# Designing a nanobody against a hemerythrin-like domain

The surface this binder covers is built mostly from helices, with a stretch of loop at the very start of the chain alongside them. It is a mixed surface. Acidic side chains are plentiful, a few basic ones sit among them, and between the charges lie a tyrosine, a methionine and several small polar residues. A binder here has to satisfy charge in some places and fill space in others.

The target is a hemerythrin-like domain-containing protein from unclassified Thermoplasmatales. The binder is a nanobody, a single antibody domain that reaches its target largely through three loops, CDR1, CDR2 and CDR3. Every structure and every verdict below was computed, not measured, so whether any of these designs really binds is unknown.

Target sequence: MEEPISAEHSELMTLLYTAEQESHDNSGVIKEVASVFSGHADREEETLVPVLGFMKEWFSGSKQVDVSFLKAKANEFRLEVGTMINEHAQILKLFDEMSTGGEKDACLLSNLRKFMKRHSVIEEYYFYPMATYACKIIDGL

Starting nanobody sequence: QVQLVESGGGLVQVGGSLRLSCVVSGSISSGNIMGWYRQAPGKRREMVADILDNGITKYAGSVKGRFTISRDNAKKTSYLQMNNVKPEDTGVYYCRLWSNGLYWGQGTQVTVSS

The two are predicted to dock like this:
Amino acid sequence: MEEPISAEHSELMTLLYTAEQESHDNSGVIKEVASVFSGHADREEETLVPVLGFMKEWFSGSKQVDVSFLKAKANEFRLEVGTMINEHAQILKLFDEMSTGGEKDACLLSNLRKFMKRHSVIEEYYFYPMATYACKIIDGL
Amino acid sequence: QVQLVESGGGLVQVGGSLRLSCVVSGSISSGNIMGWYRQAPGKRREMVADILDNGITKYAGSVKGRFTISRDNAKKTSYLQMNNVKPEDTGVYYCRLWSNGLYWGQGTQVTVSS
């Protein structure tokens, strides 16, 4: 569950760094997207991923958990999730500020925007609600 | 099982040079990012440099022009060449792999002395 999140973070960061180097007209805005997304991804790796990792271990039959660690991560997730949602909106707004320059830029940026949007929607509609539910389970430990 | 092992840390004089190495064991996906991060006492871990498997690099402003990240994909190894080191470069240096997961090494101490 959490491994797809980390893999998407790595892939999106790779695409953003590549697009920044290759873009003729938008490298500055792409650099800003990469900066926002890097902080966003780090925040999720430190909060969302551990909380979802608990769910994987819990429902796979493992009962060996570090309760104080998980409670700390659950608290951090609840404090940060609003910020993470705002970062999704900020990133998509930055994509809207990019120019529709040459064909190579337009295709690259369109694909990247679609991937970023899909990543954001999956997190907001599935992973963040699931992590919120996991936090309630962790509270009762 | 992915494991990262740093080496090359130690004591270095101000203005001197040091080279850190990180060997990755286990499976690595394509499109991965290897990186170096550091943590000074009482501070948060901060990015030093990232390198993509296609060779694109990014640096923290504080090290740009002084540090060089490189990688050898065949050896699954990243390197951080630290030149003209300063006292503020002192800290524990961690290698990081961002692949089908996020993996950290155990850290290697770098101490810059006058």

Residues are numbered sequentially along each chain, not by an antibody numbering scheme. On the target, the covered surface includes Met1 to Glu3 in the loop, and Ser6 to Gln21, Ala41 to Glu46 and Glu80 on helices. The model could not place the starting nanobody on the target reliably, so its contacts are unknown. It served as the first parent sequence, and each design is compared with the parent sequence of its moment.

1. The first design put glutamate in place of Gly31, in the binder's CDR1, and is predicted to be deleterious. The parent sequence stayed as it was. Neither version could be placed reliably, so no contact explains the result. One possibility is that an added negative charge suits a surface rich in acids poorly.

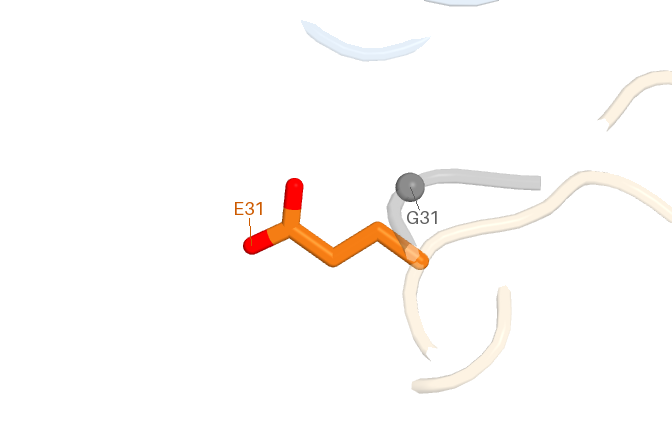
Glutamate (orange) in place of the binder's Gly31 (gray), with no target residue (blue) close enough to be drawn. In every panel, a dashed line is a polar contact in that particular model; the text goes by what most predictions agree on, which may be fewer bonds.

2. Asparagine in place of Gly31 is predicted to be neutral, and the parent sequence was kept. Asn31 was modelled against the target's Thr14, with a hydrogen bond from its own backbone to that residue. Since glycine also has a backbone, this bond says little about the new side chain, which is polar but uncharged.

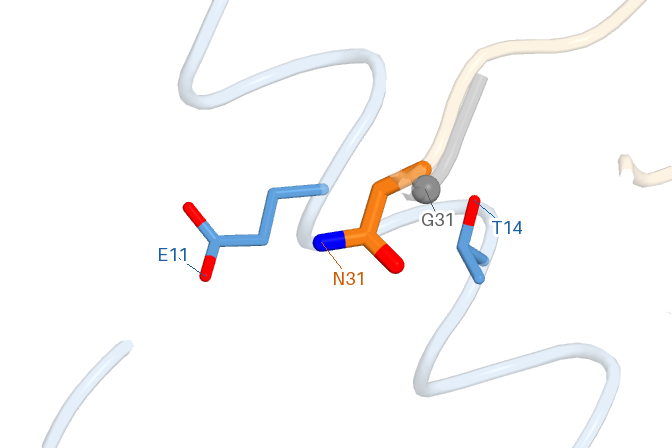
Asparagine in place of the binder's Gly31, near the target's Glu11 and Thr14.

3. The next design moved to CDR2, with valine in place of Ile56. The modelled interface deteriorates, and the parent sequence did not change. Valine is one carbon smaller than isoleucine and just as greasy, so lost bulk may matter. With no reliable placement before or after, the contacts cannot confirm that.

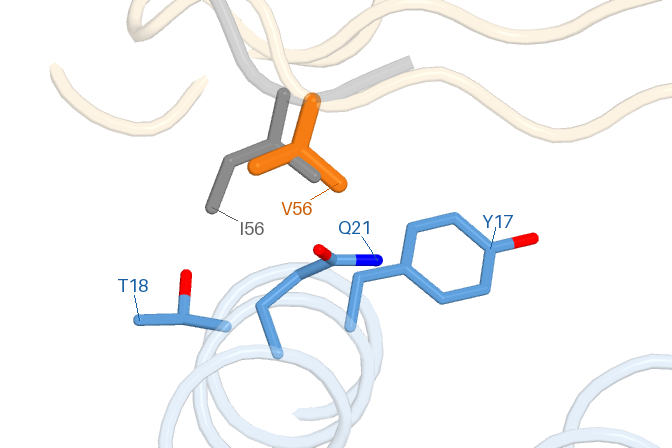
Valine in place of the binder's Ile56, near the target's Tyr17, Thr18 and Gln21.

4. In CDR3, lysine replaced Leu102. Predicted binding is stronger, and this design became the new parent sequence. Leu102 had no dependable contacts to compare, but Lys102 was modelled in a salt bridge with the target's Asp42 and lying against the target's Glu45. A positive charge between two acids is a plausible reason for the gain.

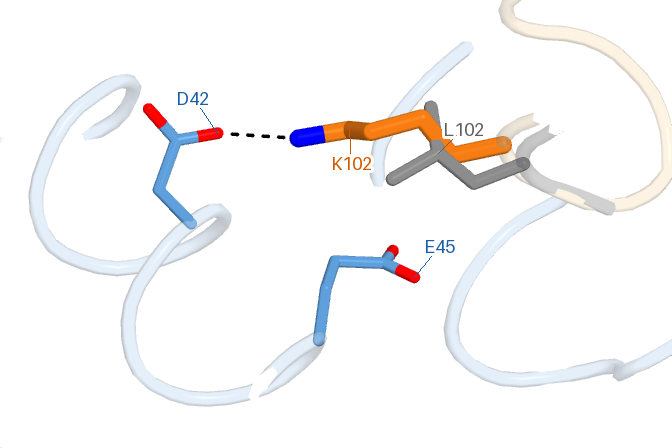
Lysine in place of the binder's Leu102, near the target's Asp42 and Glu45.

5. Leucine in place of Asp50, in CDR2, is predicted to be tolerated, with no real change in either direction, so the parent sequence stayed. Asp50 had made a hydrogen bond to the target's Tyr17 and rested against its side chain. Leu50 lost the bond but kept the packing. Elsewhere, the binder's Ser99 gained a backbone-to-backbone hydrogen bond with the target's Ala7. Leucine's greasy contact with the tyrosine may roughly make up for the lost polar one.

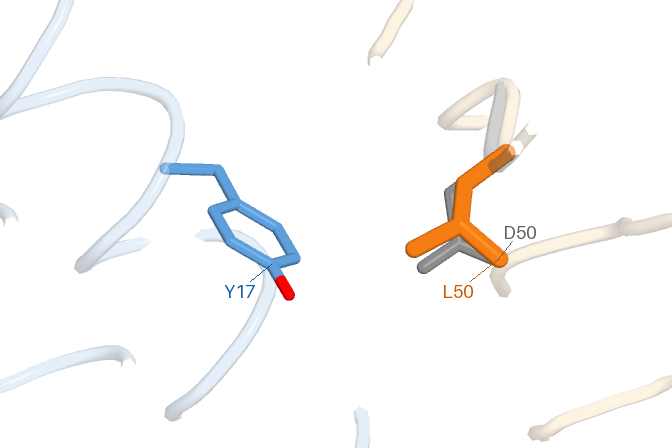
Leucine in place of the binder's Asp50, beside the target's Tyr17.

6. Tryptophan in place of the same Asp50 is predicted to be strongly damaging, and the parent sequence was retained. The aspartate's hydrogen bond and packing with the target's Tyr17 were no longer seen, because the model could not settle on a placement for the new design. Tryptophan is far larger than either aspartate or leucine, so crowding is a reasonable inference.

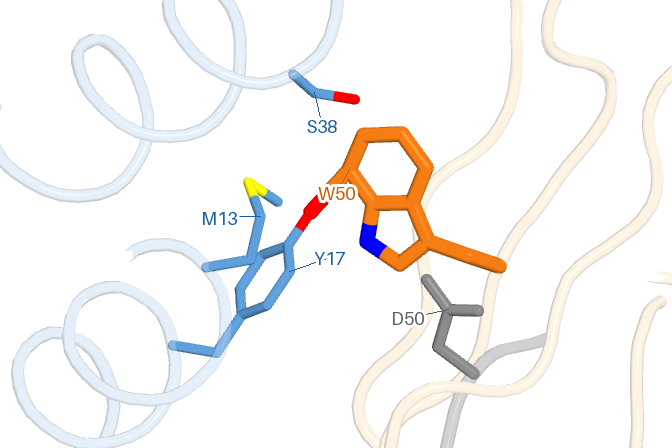
Tryptophan in place of the binder's Asp50, near the target's Met13, Tyr17 and Ser38.

7. Three substitutions arrived together: tyrosine in place of Asn32 in CDR1, glycine in place of Lys58 in CDR2, and arginine in place of Lys102 in CDR3. The modelled interface improves by a large margin, and the triple change became the parent sequence. Arg102 formed salt bridges with both of the target's acids, Asp42 and Glu45, where Lys102 had reached only Asp42. The binder's Tyr37 also gained a hydrogen bond to Asp42 and packed against it. There were costs: Lys58 had paired with the target's Glu20 and rested on its Tyr17, and Gly58 kept only a marginal contact with Tyr17. Gly31 lost backbone hydrogen bonds to the target's Ser10 and Thr14, Ile33 lost its packing on Met13, and the binder's Arg44 now sat near the target's like-charged Arg43. Tyr32 itself made no lasting contact. The extra pairing at Arg102 may have helped, but the three changes were not separated, so none can be given the credit.

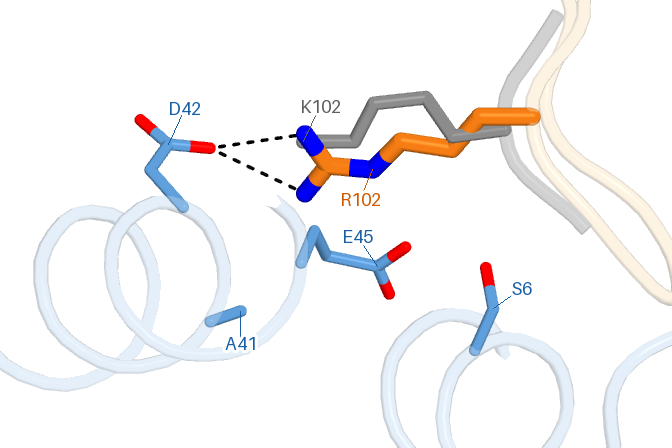
Arginine in place of the binder's Lys102, near the target's Ser6, Ala41, Asp42 and Glu45.

8. Serine in place of Arg102 is predicted to be neutral, and the parent sequence carried on. The salt bridges from position 102 disappeared, leaving a hydrogen bond from Ser102 to the target's Glu45. The binder's Tyr37 also let go of Asp42. In exchange, the binder's Arg45 formed salt bridges with the target's Asp42 and Glu46, and Ile33 packed on Ser10. A second arginine taking over the acids may be why so much loss cost so little.

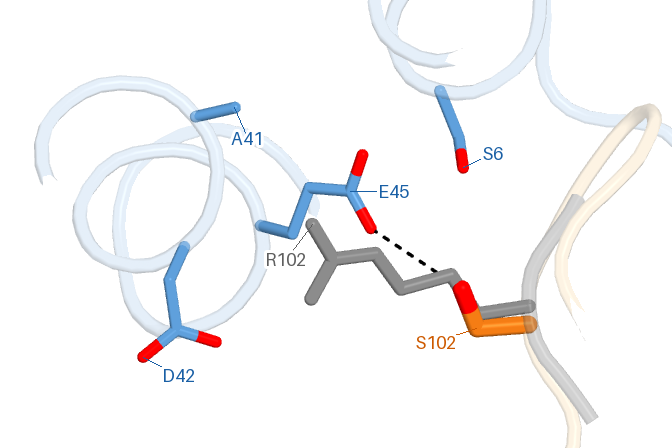
Serine in place of the binder's Arg102, near the target's Ser6, Ala41, Asp42 and Glu45.

9. Back in CDR1, phenylalanine in place of Gly31 is predicted to be severely deleterious, leaving the parent sequence unchanged. Gly31 had no lasting contact of its own to lose, yet the new design could not be placed reliably. A large aromatic ring where there had been no side chain may simply not fit.

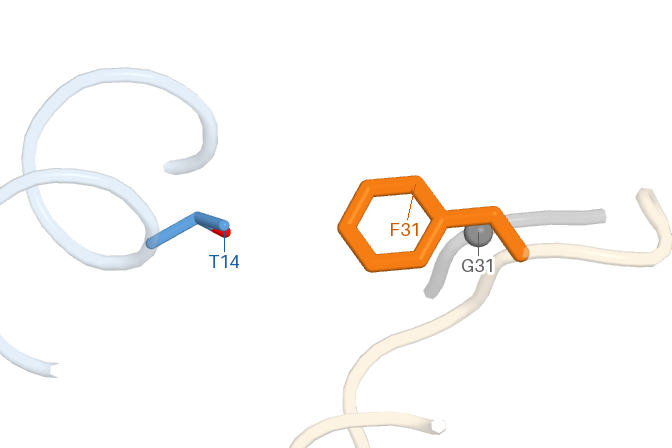
Phenylalanine in place of the binder's Gly31, laid onto the earlier design's pose, near the target's Thr14.

10. With leucine in place of Arg102, predicted binding is much weaker, and the parent sequence held. Leu102 still rested on the target's Glu45, but both salt bridges were gone. So were the hydrogen bonds from the binder's Trp98 to the target's Ser6 and a backbone pairing between the binder's Asn100 and the target's Glu3. Leucine cannot answer the charge of two acids, which probably accounts for part of the loss.

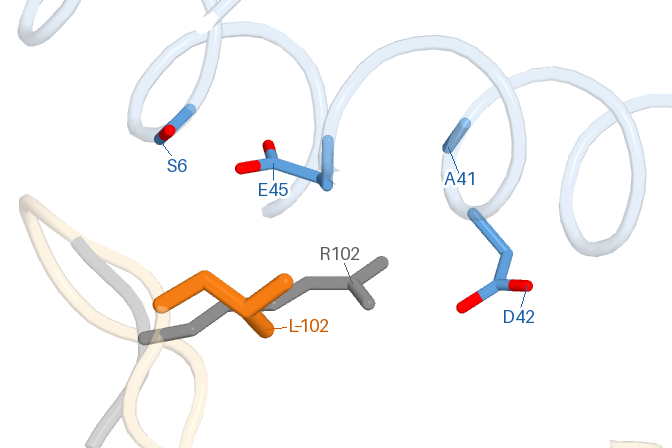
Leucine in place of the binder's Arg102, near the target's Ser6, Ala41, Asp42 and Glu45.

11. Next door in CDR3, valine in place of Tyr103 is predicted to be beneficial, and this design became the parent sequence. Tyr103 had packed on the target's Met1, whereas Val103 made no lasting contact. The gain appeared elsewhere, as a new salt bridge between the binder's Arg44 and the target's Glu46. That bridge may contribute, but the contacts do not show how the smaller side chain would bring it about.

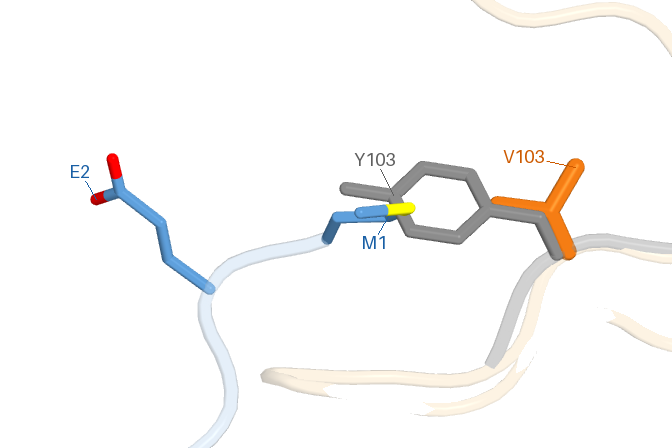
Valine in place of the binder's Tyr103, near the target's Met1 and Glu2.

12. Arginine in place of Leu97, also in CDR3, is predicted to make no real difference, so the parent sequence stood. Neither side chain kept a steady contact with the target. A position that touches so little would be expected to have little influence, even when a greasy residue becomes a charged one.

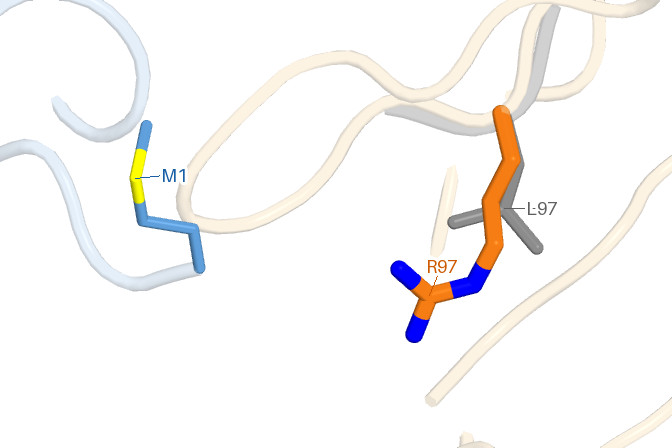
Arginine in place of the binder's Leu97, near the target's Met1.

13. Asparagine in place of Ser99 is predicted to be neutral too, and the parent sequence was not replaced. Ser99 had only marginal contact with the target's Ser6, Ala7 and Ser10, while Asn99 made a backbone hydrogen bond to Ser10. Both side chains are polar and fairly small, in keeping with such a modest effect.

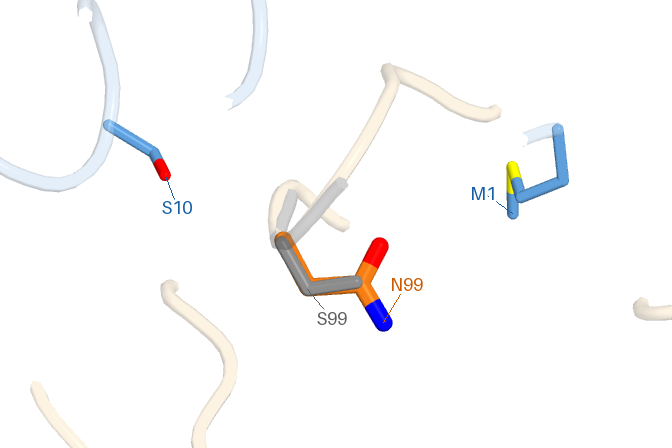
Asparagine in place of the binder's Ser99, near the target's Met1 and Ser10.

14. Leucine in place of Arg102 came up again, this time beside Val103 rather than Tyr103. It is predicted to be highly damaging, and the parent sequence remained. Leu102 again lay against the target's Glu45 without any salt bridge. The binder's Tyr37 lost its hydrogen bond to Asp42, Arg44 lost its salt bridge with Glu46, and Trp98 lost its bond to Ser6 while packing on Ala41. The missing positive charge is again the simplest explanation.

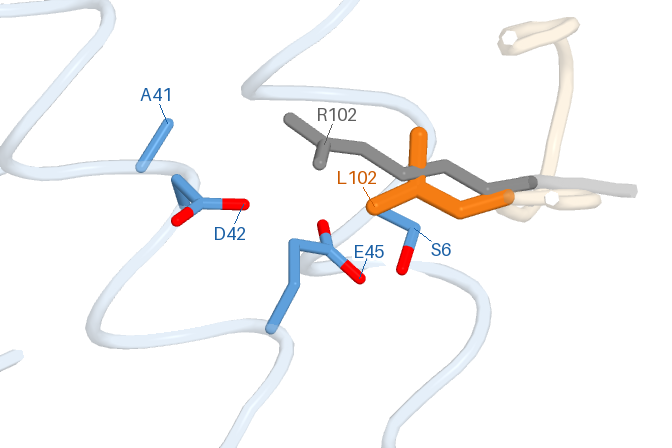
Leucine in place of the binder's Arg102, in the sequence carrying Val103, near the target's Ser6, Ala41, Asp42 and Glu45.

15. Another design combined alanine in place of Asp50, tryptophan in place of Ile56, and methionine in place of Ser99. The modelled interface deteriorates badly, and the parent sequence was kept. Asp50 had bonded to and packed on the target's Tyr17, Ile56 had nestled against Tyr17, Thr18 and Gln21, and Ser99 had made marginal contacts. None of this could be traced afterwards, because the new design had no reliable placement. The added bulk at 56 and 99 may have been too much, but the blame cannot be divided among the three.

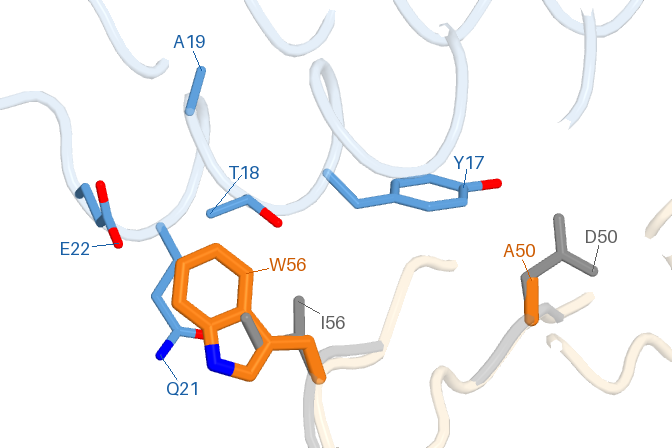
Tryptophan in place of the binder's Ile56 and alanine in place of Asp50, laid onto the earlier design's pose, near the target's Tyr17, Thr18, Ala19, Gln21 and Glu22.

16. Glutamate in place of Arg102 is predicted to be strongly deleterious, and the parent sequence persisted. The arginine's salt bridges with the target's Asp42 and Glu45 had no successor, since the model found no dependable placement. Reversing the charge would set acid against acid, so repulsion is a likely cause.

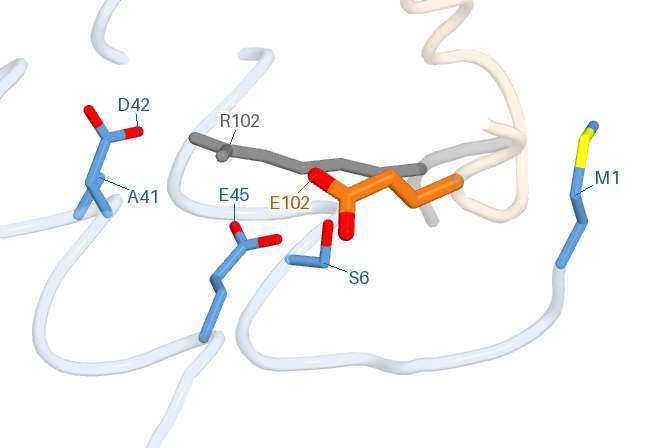
Glutamate in place of the binder's Arg102, laid onto the earlier design's pose, near the target's Met1, Ser6, Ala41, Asp42 and Glu45.

17. With leucine in place of Ile56, predicted binding is weaker, and the parent sequence went unchanged. Leu56 still packed on the target's Thr18 and Gln21 but no longer on Tyr17, and the binder's Arg44 lost its salt bridge with Glu46. Leucine and isoleucine are equally large and greasy, so the difference probably lies in how the side chain branches.

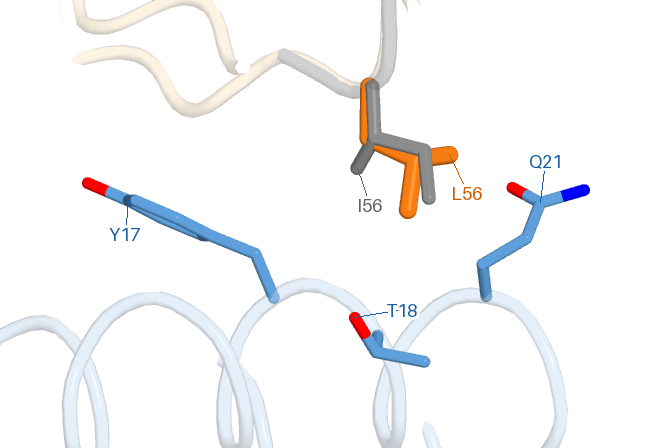
Leucine in place of the binder's Ile56, near the target's Tyr17, Thr18 and Gln21.

18. Isoleucine in place of Arg102 is predicted to be very damaging, so the parent sequence stayed in place. Ile102 kept the packing on the target's Glu45 but neither salt bridge, and the binder's Arg44 again lost its link to Glu46. Greasy contact with an acid seems a poor substitute for opposite charge.

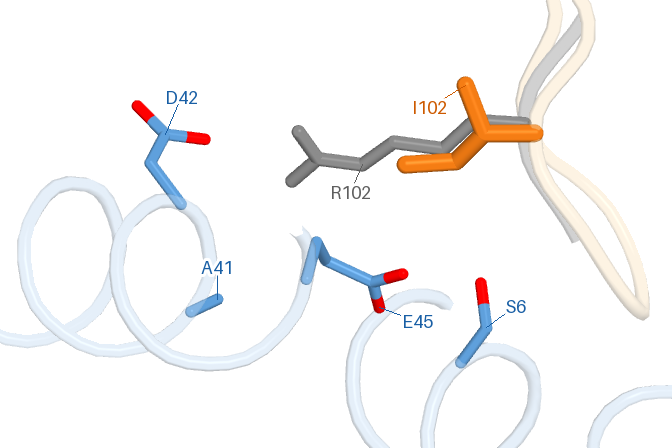
Isoleucine in place of the binder's Arg102, near the target's Ser6, Ala41, Asp42 and Glu45.

The overall best is therefore the design that introduced Val103. It differs from the starting nanobody by tyrosine at 32, glycine at 58, arginine at 102 and valine at 103. It is predicted to be far better than the start, and the model now places it with confidence.

Final nanobody sequence: QVQLVESGGGLVQVGGSLRLSCVVSGSISSGYIMGWYRQAPGKRREMVADILDNGITGYAGSVKGRFTISRDNAKKTSYLQMNNVKPEDTGVYYCRLWSNGRVWGQGTQVTVSS

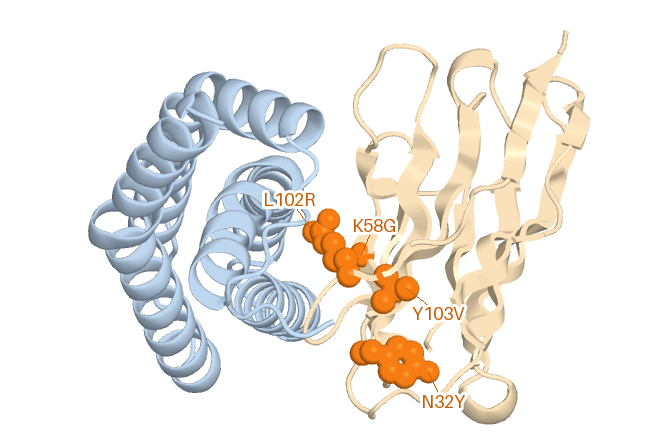
The whole final complex, with the target in pale blue, the binder in pale orange, and the side chains that differ from the start as orange spheres.

What this target wants from a binder, as far as the predictions go, is first of all positive charge facing its acidic helix. The binder's Arg102 pairs with Asp42 and Glu45, and Arg44 pairs with Glu46 and Glu80. At position 102 the predictions favor a basic side chain. Lysine improved on leucine, and arginine came in with the large gain of a triple change, though its own share is unknown. Leucine, isoleucine and glutamate were all strongly unfavorable in place of arginine. Serine was tolerated, but only in a model where Arg45 took over the acids.

The second need is a close fit around the target's Tyr17. Ile56 packs there, and both valine and leucine were predicted to be worse. At position 50, aspartate bonds to Tyr17 and leucine was an even trade, but tryptophan was strongly disfavored. Leu52 adds packing on Tyr17 and Thr14.

In CDR3, Trp98 bonds to Ser6 and packs on His9, Ser10 and Met13, while Asn100 holds the loop at Glu2 and Glu3. Neither was varied, so their importance is inferred from contacts alone. Position 103 favored valine over tyrosine, for reasons the contacts leave open. Positions 97 and 99 accepted the single changes tried.

The things to avoid are negative charge or purely greasy side chains at 102, and large aromatics at 31 and 50. Asparagine at 31 was tolerated, while glutamate there was unfavorable. Basic residues also need care near the target's own: in the final model Arg44 lies close to Arg43, and Lys64 close to Lys31, which leaves two spots where like charges still meet.